# Reshaping a minibinder against a bacterial OmpA-like domain

The starting design is a 76-residue minibinder that lays two helices against a bacterial OmpA-like domain-containing protein. Helix 1 runs along a target helix and the neighbouring strand and loop, while helix 2 adds aromatic contacts.

Target sequence: MIHFDFDRAILRPGDVQVLDEKLPILRDNPQLRIRVAGNCDERGSDEYNLALGNRRAITAKQYLVAHGIDASRIEVVSYGKEKPIDPGHNEEAWAKDRNDQFENLSTNVVLR

Starting design: SAEAADRFLLEMKLERIVSMGKAIARLIRRKIRRAKETGMSEEALLREIEESLEFFEGFVQKEVDEYEEARRKRHQ

Folding the sequences together gives this model.
């Protein structure tokens, strides 16, 4: 899982490291398909946050594709503010809710 | 090449639009479901749906404008 600053879809250095750790897994398992789910904290409209979550998910996908992963192996979805990790109304909660989650779509793949 | 760059950018913009369209459709279905559950007036529900559709139309137009601007610059 990677995280974002308020109203941003820019990869931070620590989150680039998380993506870098996924690259050998994706390379070693060529049939592995994943979904990147973009998420936002509660602030703003549903529509605005769906668009922001979309940008967050695509930013992560673009990084992986730029590093050699076939685009067809990566789905994106935005949940906007629909699925908060922490429903609280404070910065500690909001920092957790601004994220991309990575889901395995390949049910029969044994990860190396 | 300029043609390959145009194609990659177009594919990326299309993916954004398709993904957003699915998300907006999901949101509208949820608004309809909540309206039935809460007894929301038809007028209030229509206003919420119009809001979602107007937002999506603006999103699509922005993606198209950005694609055309990038392509125009590349071909100068």
């Amino acid at each position: 899982m990677i995280h974002f600053d308020f109203d941003r879809a820019i990869l931070r250095p620590g989150d680039v490291q998380v993506l870098d750790e996924k690259l050998p897994i994706l390379r070693d398992n060529p049939q592995l398909r994943i979904r990147v789910a973009g998420n936002c904290d509660e602030r703003g409209s549903d529509e605005y946050n769906l668009a922001l979550g979309n940008r967050r998910a695509i930013t992560a996908k673009q990084y992986l594709v730029a590093h050699g992963i076939d685009a067809s192996r990566i789905e994106v979805v935005s949940y906007g503010k629909e699925k908060p990790i922490d429903p609280g109304h404070n910065e500690e909660a909001w920092a957790k809710d601004r994220n991309d989650q990575f889901e395995n779509l390949s049910t029969n793949v044994v990860l190396r | 090449s300029a043609e390959a760059a145009d194609r990659f950018l177009l594919e990326m913009k299309l993916e954004r639009i398709v993904s957003m369209g699915k998300a907006i459709a999901r949101l509208i279905r949820r608004k309809i479901r909540r309206a039935k559950e809460t007894g929301m007036s038809e007028e209030a529900l229509l206003r919420e749906i119009e809001e979602s559709l107007e937002f999506f139309e603006g999103f699509v137009q922005k993606e198209v404008d950005e694609y055309e601007e990038a392509r125009r610059k590349r071909h100068q």

All structures and binding effects here come from prediction rather than measurement. Each round mutates the parent, the best design so far. Residues belong to the binder unless marked as the target's.

## Round 1

Q: Is the effect of p.Glu15Ile + p.Met20Tyr on affinity positive, negative, or null?

A: Negative, by prediction. On helix 1, Ile15 gives up the salt bridge to target Lys61. Tyr20 still touches target Leu50 and Ala51 and hydrogen-bonds to the backbone of target Glu47. The lost charge or bulkier ring may outweigh that bond.

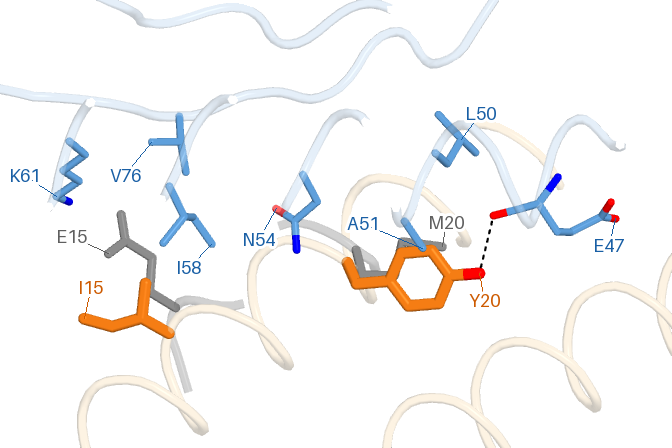
p.Glu15Ile + p.Met20Tyr, with old side chains gray and new ones orange, near target Glu47, Leu50 and Lys61 in blue. Here and below, any dashes link polar atoms that lie close in one sampled model; the text goes by what most predictions agree on, which may be fewer bonds.

## Round 2

Q: Could p.Arg16Gln + p.Arg26Gly + p.Arg30Ile give the binder a tighter hold?

A: No, the predicted hold is much looser. Gln16 preserves its contacts, but positions 26 and 30, further along helix 1, lose their salt bridges to target Glu82, which Arg34 picks up. Gly26 also abandons target Ser78 and Tyr79, plausibly the costlier loss.

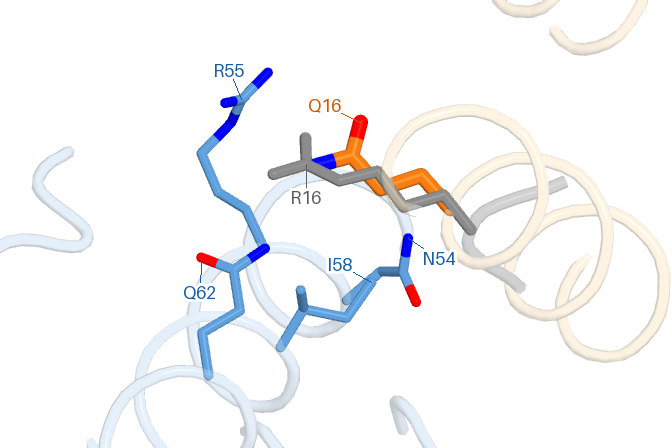
p.Arg16Gln near target Asn54 and Ile58.

## Round 3

Q: Does p.Ala23Arg + p.Phe55Trp + p.Phe59Tyr weaken or strengthen the association?

A: It greatly weakens the predicted association. No reliable placement emerges, so the new contacts are unknown. In the parent, Ala23 rests against target Leu50, and both helix 2 phenylalanines against target Ala51. Arginine or tryptophan may crowd this surface.

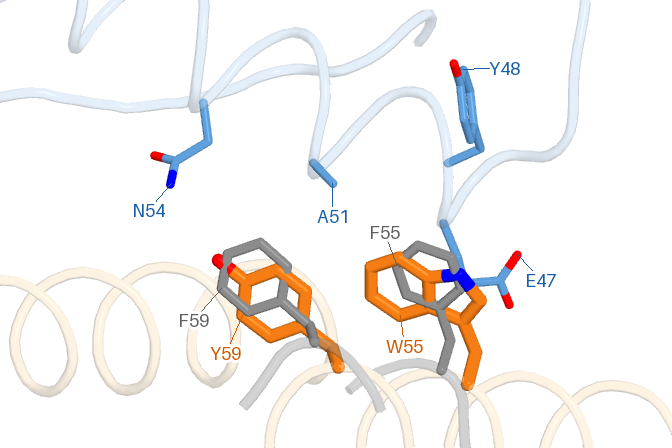
p.Phe55Trp + p.Phe59Tyr near target Tyr48, Ala51 and Asn54.

## Round 4

Q: Judge p.Met20His + p.Arg30Tyr + p.Phe59Tyr: does binding drop?

A: Yes, predicted binding drops sharply. His20 loses target Leu50, Tyr30 loses target Glu82, and Arg26 slips off target Tyr79, although Tyr59 gains a hydrogen bond to target Asn54. A ring may again fit poorly at position 20, but no mutation is isolated.

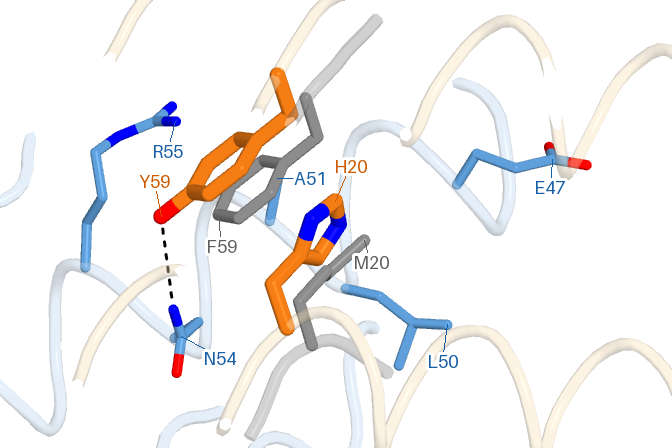
p.Met20His + p.Phe59Tyr near target Leu50, Ala51 and Asn54.

## Round 5

Q: So if I introduce p.Arg16Ser + p.Met20Gln + p.Val64Ile, does binding go down?

A: No, predicted binding goes up, and this becomes the parent. Ser16 adds a second hydrogen bond to target Asn54, and Phe8 now meets target Val65, perhaps because the small serine lets helix 1 settle closer. Gln20 keeps target Ala51 but loses target Leu50. Position 64 makes no lasting contact.

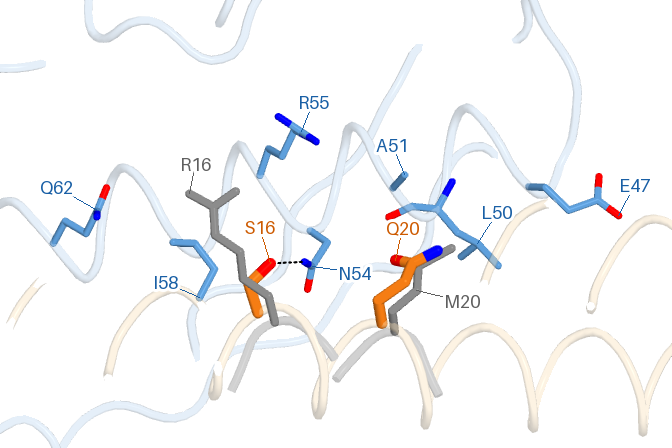
p.Arg16Ser + p.Met20Gln near target Ala51, Asn54 and Ile58.

## Round 6

Q: Is the effect of p.Arg30Glu + p.Phe59Tyr positive, negative, or null?

A: Roughly null, as computed, so the parent stays. Glu30 forfeits the salt bridge to target Glu82, while Tyr59 hydrogen-bonds to target Asn54 and leans on target Arg55. Loss and gain may cancel, or both may be small.

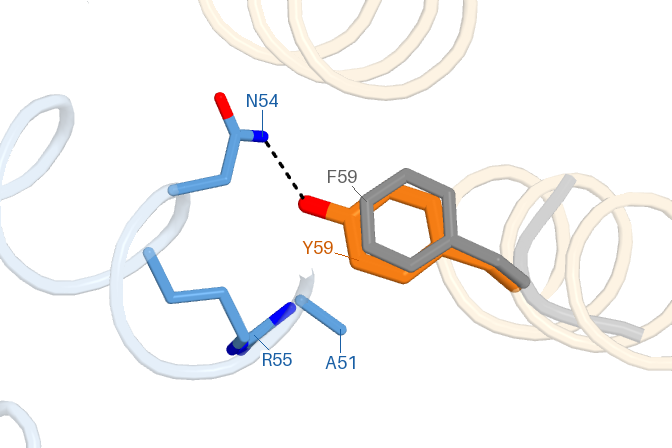
p.Phe59Tyr near target Ala51, Asn54 and Arg55.

## Round 7

Q: Could p.Ser16Arg + p.Gln20Met + p.Met40Gln tighten the hold?

A: No, the modelled hold loosens. Met20 regains target Leu50, but Arg16 lacks serine's extra bond to target Asn54, and Phe8 leaves target Val65. Position 40 sits in a loop off the interface, so losing Ser16 seems the likeliest cause.

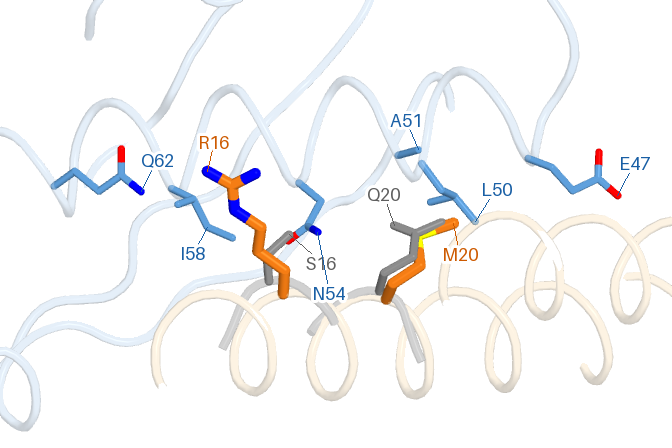
p.Ser16Arg + p.Gln20Met near target Leu50, Asn54 and Ile58.

## Round 8

Q: Does p.Glu15Asn + p.Lys62Leu + p.Glu63Asp weaken or strengthen the association?

A: It is predicted to weaken it. Neutral Asn15 reduces the salt bridge with target Lys61 to a hydrogen bond. That probably matters most, since on helix 2 Leu62 removes a positive charge beside target Arg55, and Asp63 still pairs with that arginine.

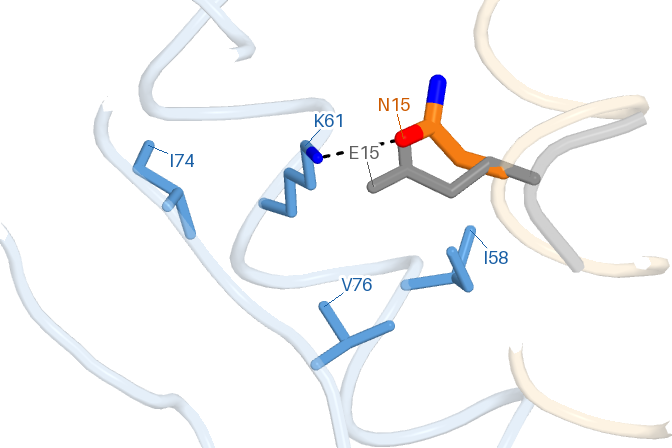
p.Glu15Asn near target Ile58 and Lys61.

## Round 9

Q: Judge p.Ser19Thr + p.Gln20Met: does binding drop?

A: No, predicted binding holds about steady, and the parent stays. Thr19 trades a hydrogen bond to target Asn54 for packing against target Asn54, Val76 and Val77. Met20 recovers target Leu50, possibly offsetting the missing bond.

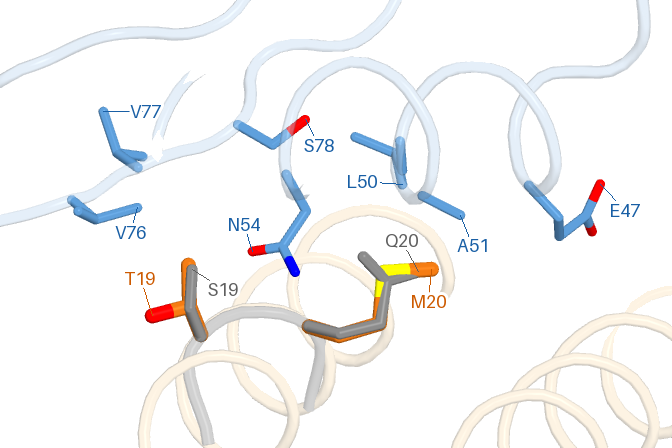
p.Ser19Thr + p.Gln20Met near target Leu50, Asn54 and Val76.

## Round 10

Q: If I introduce p.Ile24Lys + p.Lys31Arg, does binding go down?

A: Yes, computed binding falls steeply. The contacts hardly explain it: Arg31 bridges to target Asp46 as well as Glu47, and position 24 still only grazes the target. Phe55 does lose target Ala51, so charged Lys24 might disturb the binder's own packing.

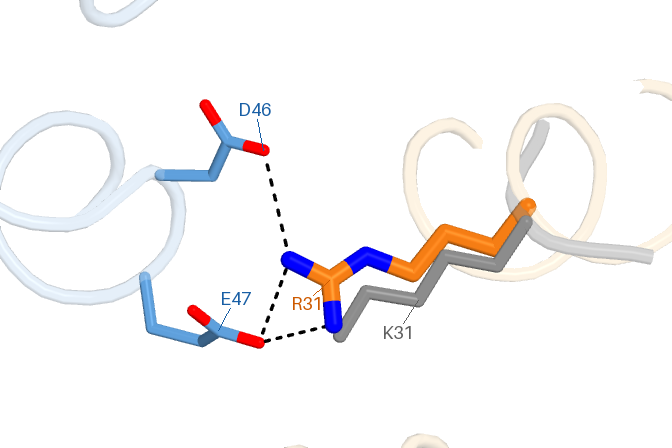
p.Lys31Arg near target Asp46 and Glu47.

## Round 11

Q: Is the effect of p.Lys31Gly + p.Phe55Arg positive, negative, or null?

A: Strongly negative, by prediction, and the binder's position becomes uncertain. Glycine cannot replace the salt bridge from Lys31 to target Glu47, and arginine is probably a poor substitute for the ring covering target Glu47, Tyr48 and Ala51.

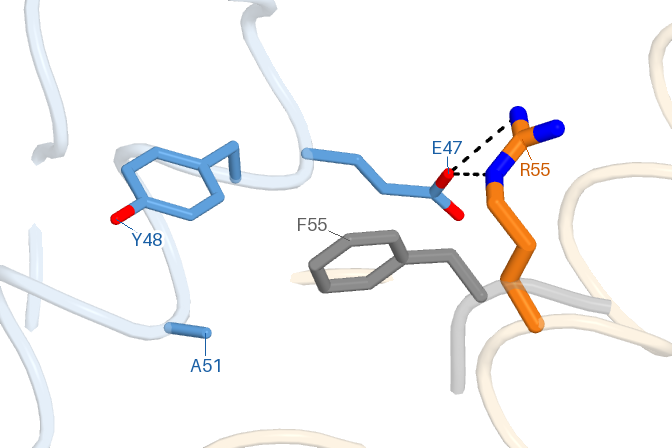
p.Phe55Arg near target Glu47, Tyr48 and Ala51.

## Round 12

Q: Could p.Ile24Thr + p.Leu27Asn + p.Glu66Leu give a tighter hold?

A: No, a looser hold is expected. On helix 1, Asn27 exchanges leucine's packing against target Asp46 and Glu47 for a hydrogen bond to the latter. Helix 2 loses its salt bridges to target Arg55. Either change could contribute.

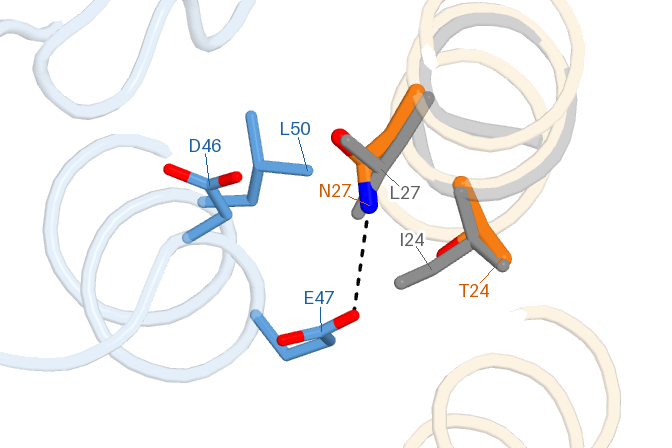
p.Ile24Thr + p.Leu27Asn near target Asp46, Glu47 and Leu50.

## Round 13

Q: Does p.Ala23Leu + p.Leu27Asn + p.Glu51Leu weaken or strengthen the association?

A: It weakens the modelled association severely, leaving no dependable arrangement to inspect. In the parent, Ala23 and Leu27 share target Leu50, while Glu51 has no stable partner. Bulk at 23 may compound the loss of hydrophobic surface at 27.

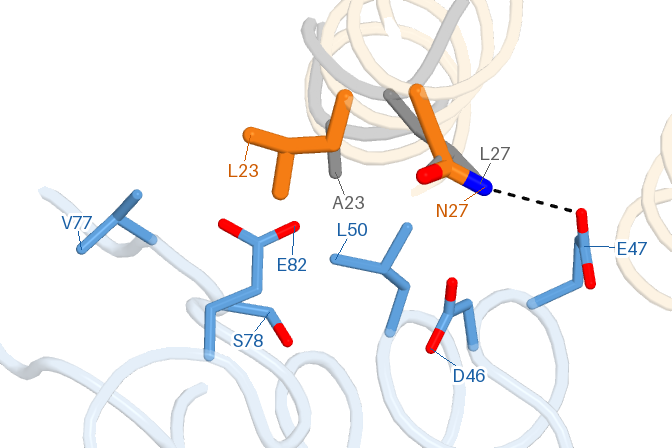
p.Ala23Leu + p.Leu27Asn near target Asp46, Glu47 and Leu50.

## Round 14

Q: Judge p.Glu15Gly + p.Leu27Ala + p.Lys31Arg: does binding drop?

A: Yes, predicted binding drops heavily, and the binder cannot be placed reliably. Gly15 has no charge for target Lys61, and Ala27 is probably too short to cover target Asp46, Glu47 and Leu50. Arg31's share cannot be separated.

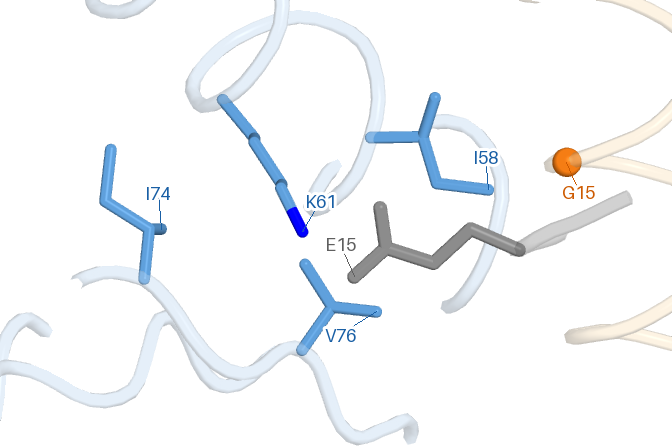
p.Glu15Gly near target Ile58 and Lys61.

## Round 15

Q: So if I introduce p.Glu15Asp + p.Gln20Met, does binding go down?

A: No, predicted binding rises, and this becomes the parent. The shorter Asp15 keeps the salt bridge to target Lys61. Met20 extends beyond target Ala51 to target Leu50 and Asn54, and Ser19 gains a hydrogen bond to the backbone of target Val76. Met20 brought no net gain in rounds 7 and 9, suggesting that Asp15 or the combination matters.

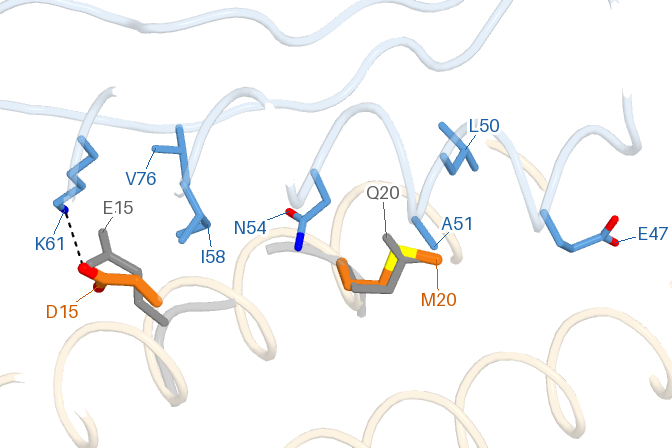
p.Glu15Asp + p.Gln20Met near target Leu50, Asn54, Lys61 and Val76.

## Round 16

Q: Is the effect of p.Glu11Ala + p.Met20Leu + p.Glu66Ile positive, negative, or null?

A: About null, as modelled, so the parent stays. Leu20, also hydrophobic, touches the same target residues as methionine. Glu11 only brushed target Ala71, and the lost salt bridge from Glu66 to target Arg55 appears dispensable here.

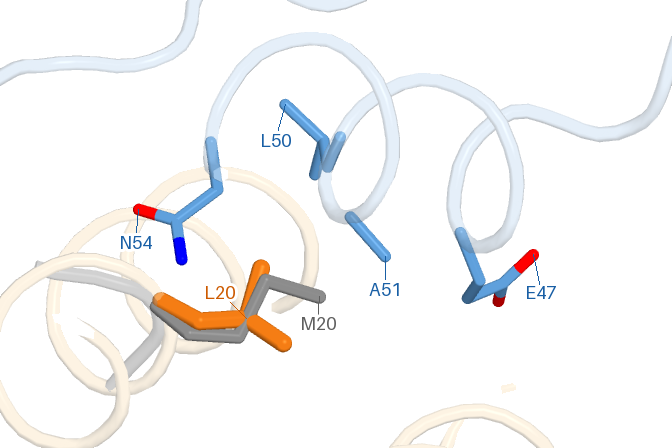
p.Met20Leu near target Leu50, Ala51 and Asn54.

## Round 17

Q: Could p.Ser16Asn + p.Ser52Ala + p.Glu63Gln tighten the hold?

A: No, the predicted hold is far looser. Asn16 loses the hydrogen bonds to target Asn54. Ala52 lacks the hydroxyl that bonded to target Glu47, and Lys31's salt bridge there disappears too. These losses probably outweigh the change at 63, which only skimmed target Arg55.

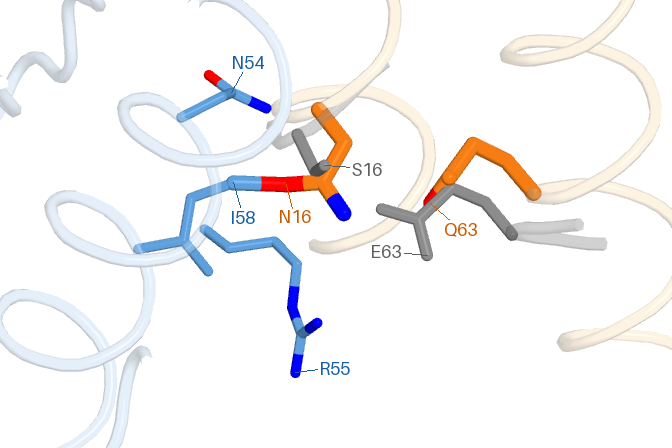
p.Ser16Asn + p.Glu63Gln near target Asn54, Arg55 and Ile58.

## What this target wants

The best design comes from round 15 and is predicted to bind far better than the start. It carries p.Glu15Asp + p.Arg16Ser + p.Val64Ile, with Met20 restored.

Final design: SAEAADRFLLEMKLDSIVSMGKAIARLIRRKIRRAKETGMSEEALLREIEESLEFFEGFVQKEIDEYEEARRKRHQ

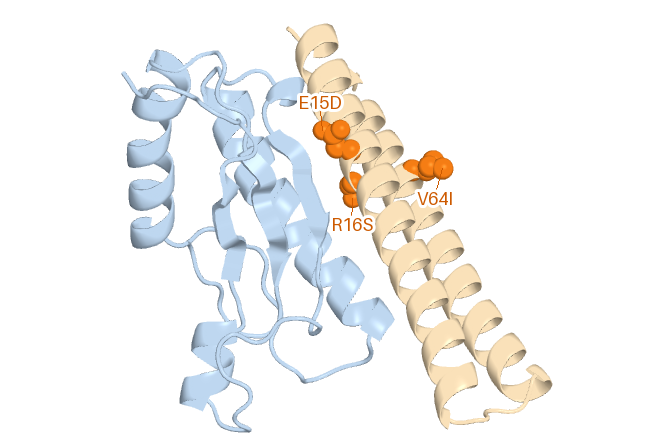
The final complex, with the target pale blue, the binder pale orange and side chains that differ from the start as orange spheres.

Because mutations came in groups, preferences at single positions are inferences. The predictions favor an acidic residue at 15 for target Lys61, a small serine at 16 for target Asn54, and serine or threonine at 19. Around target Leu50 and Ala51, they favor methionine or leucine at 20 (glutamine is tolerated), alanine at 23, leucine at 27, phenylalanine at 55 and an aromatic ring at 59. They also favor keeping Arg26 against target Ser78, Tyr79 and Glu82, and Lys31 and Ser52 against target Glu47. The salt bridges from 30 and 66 look more negotiable.

The predictions argue against removing the charge at 15, enlarging 16 or 23, placing rings at 20, and making 24, 27 or 55 polar.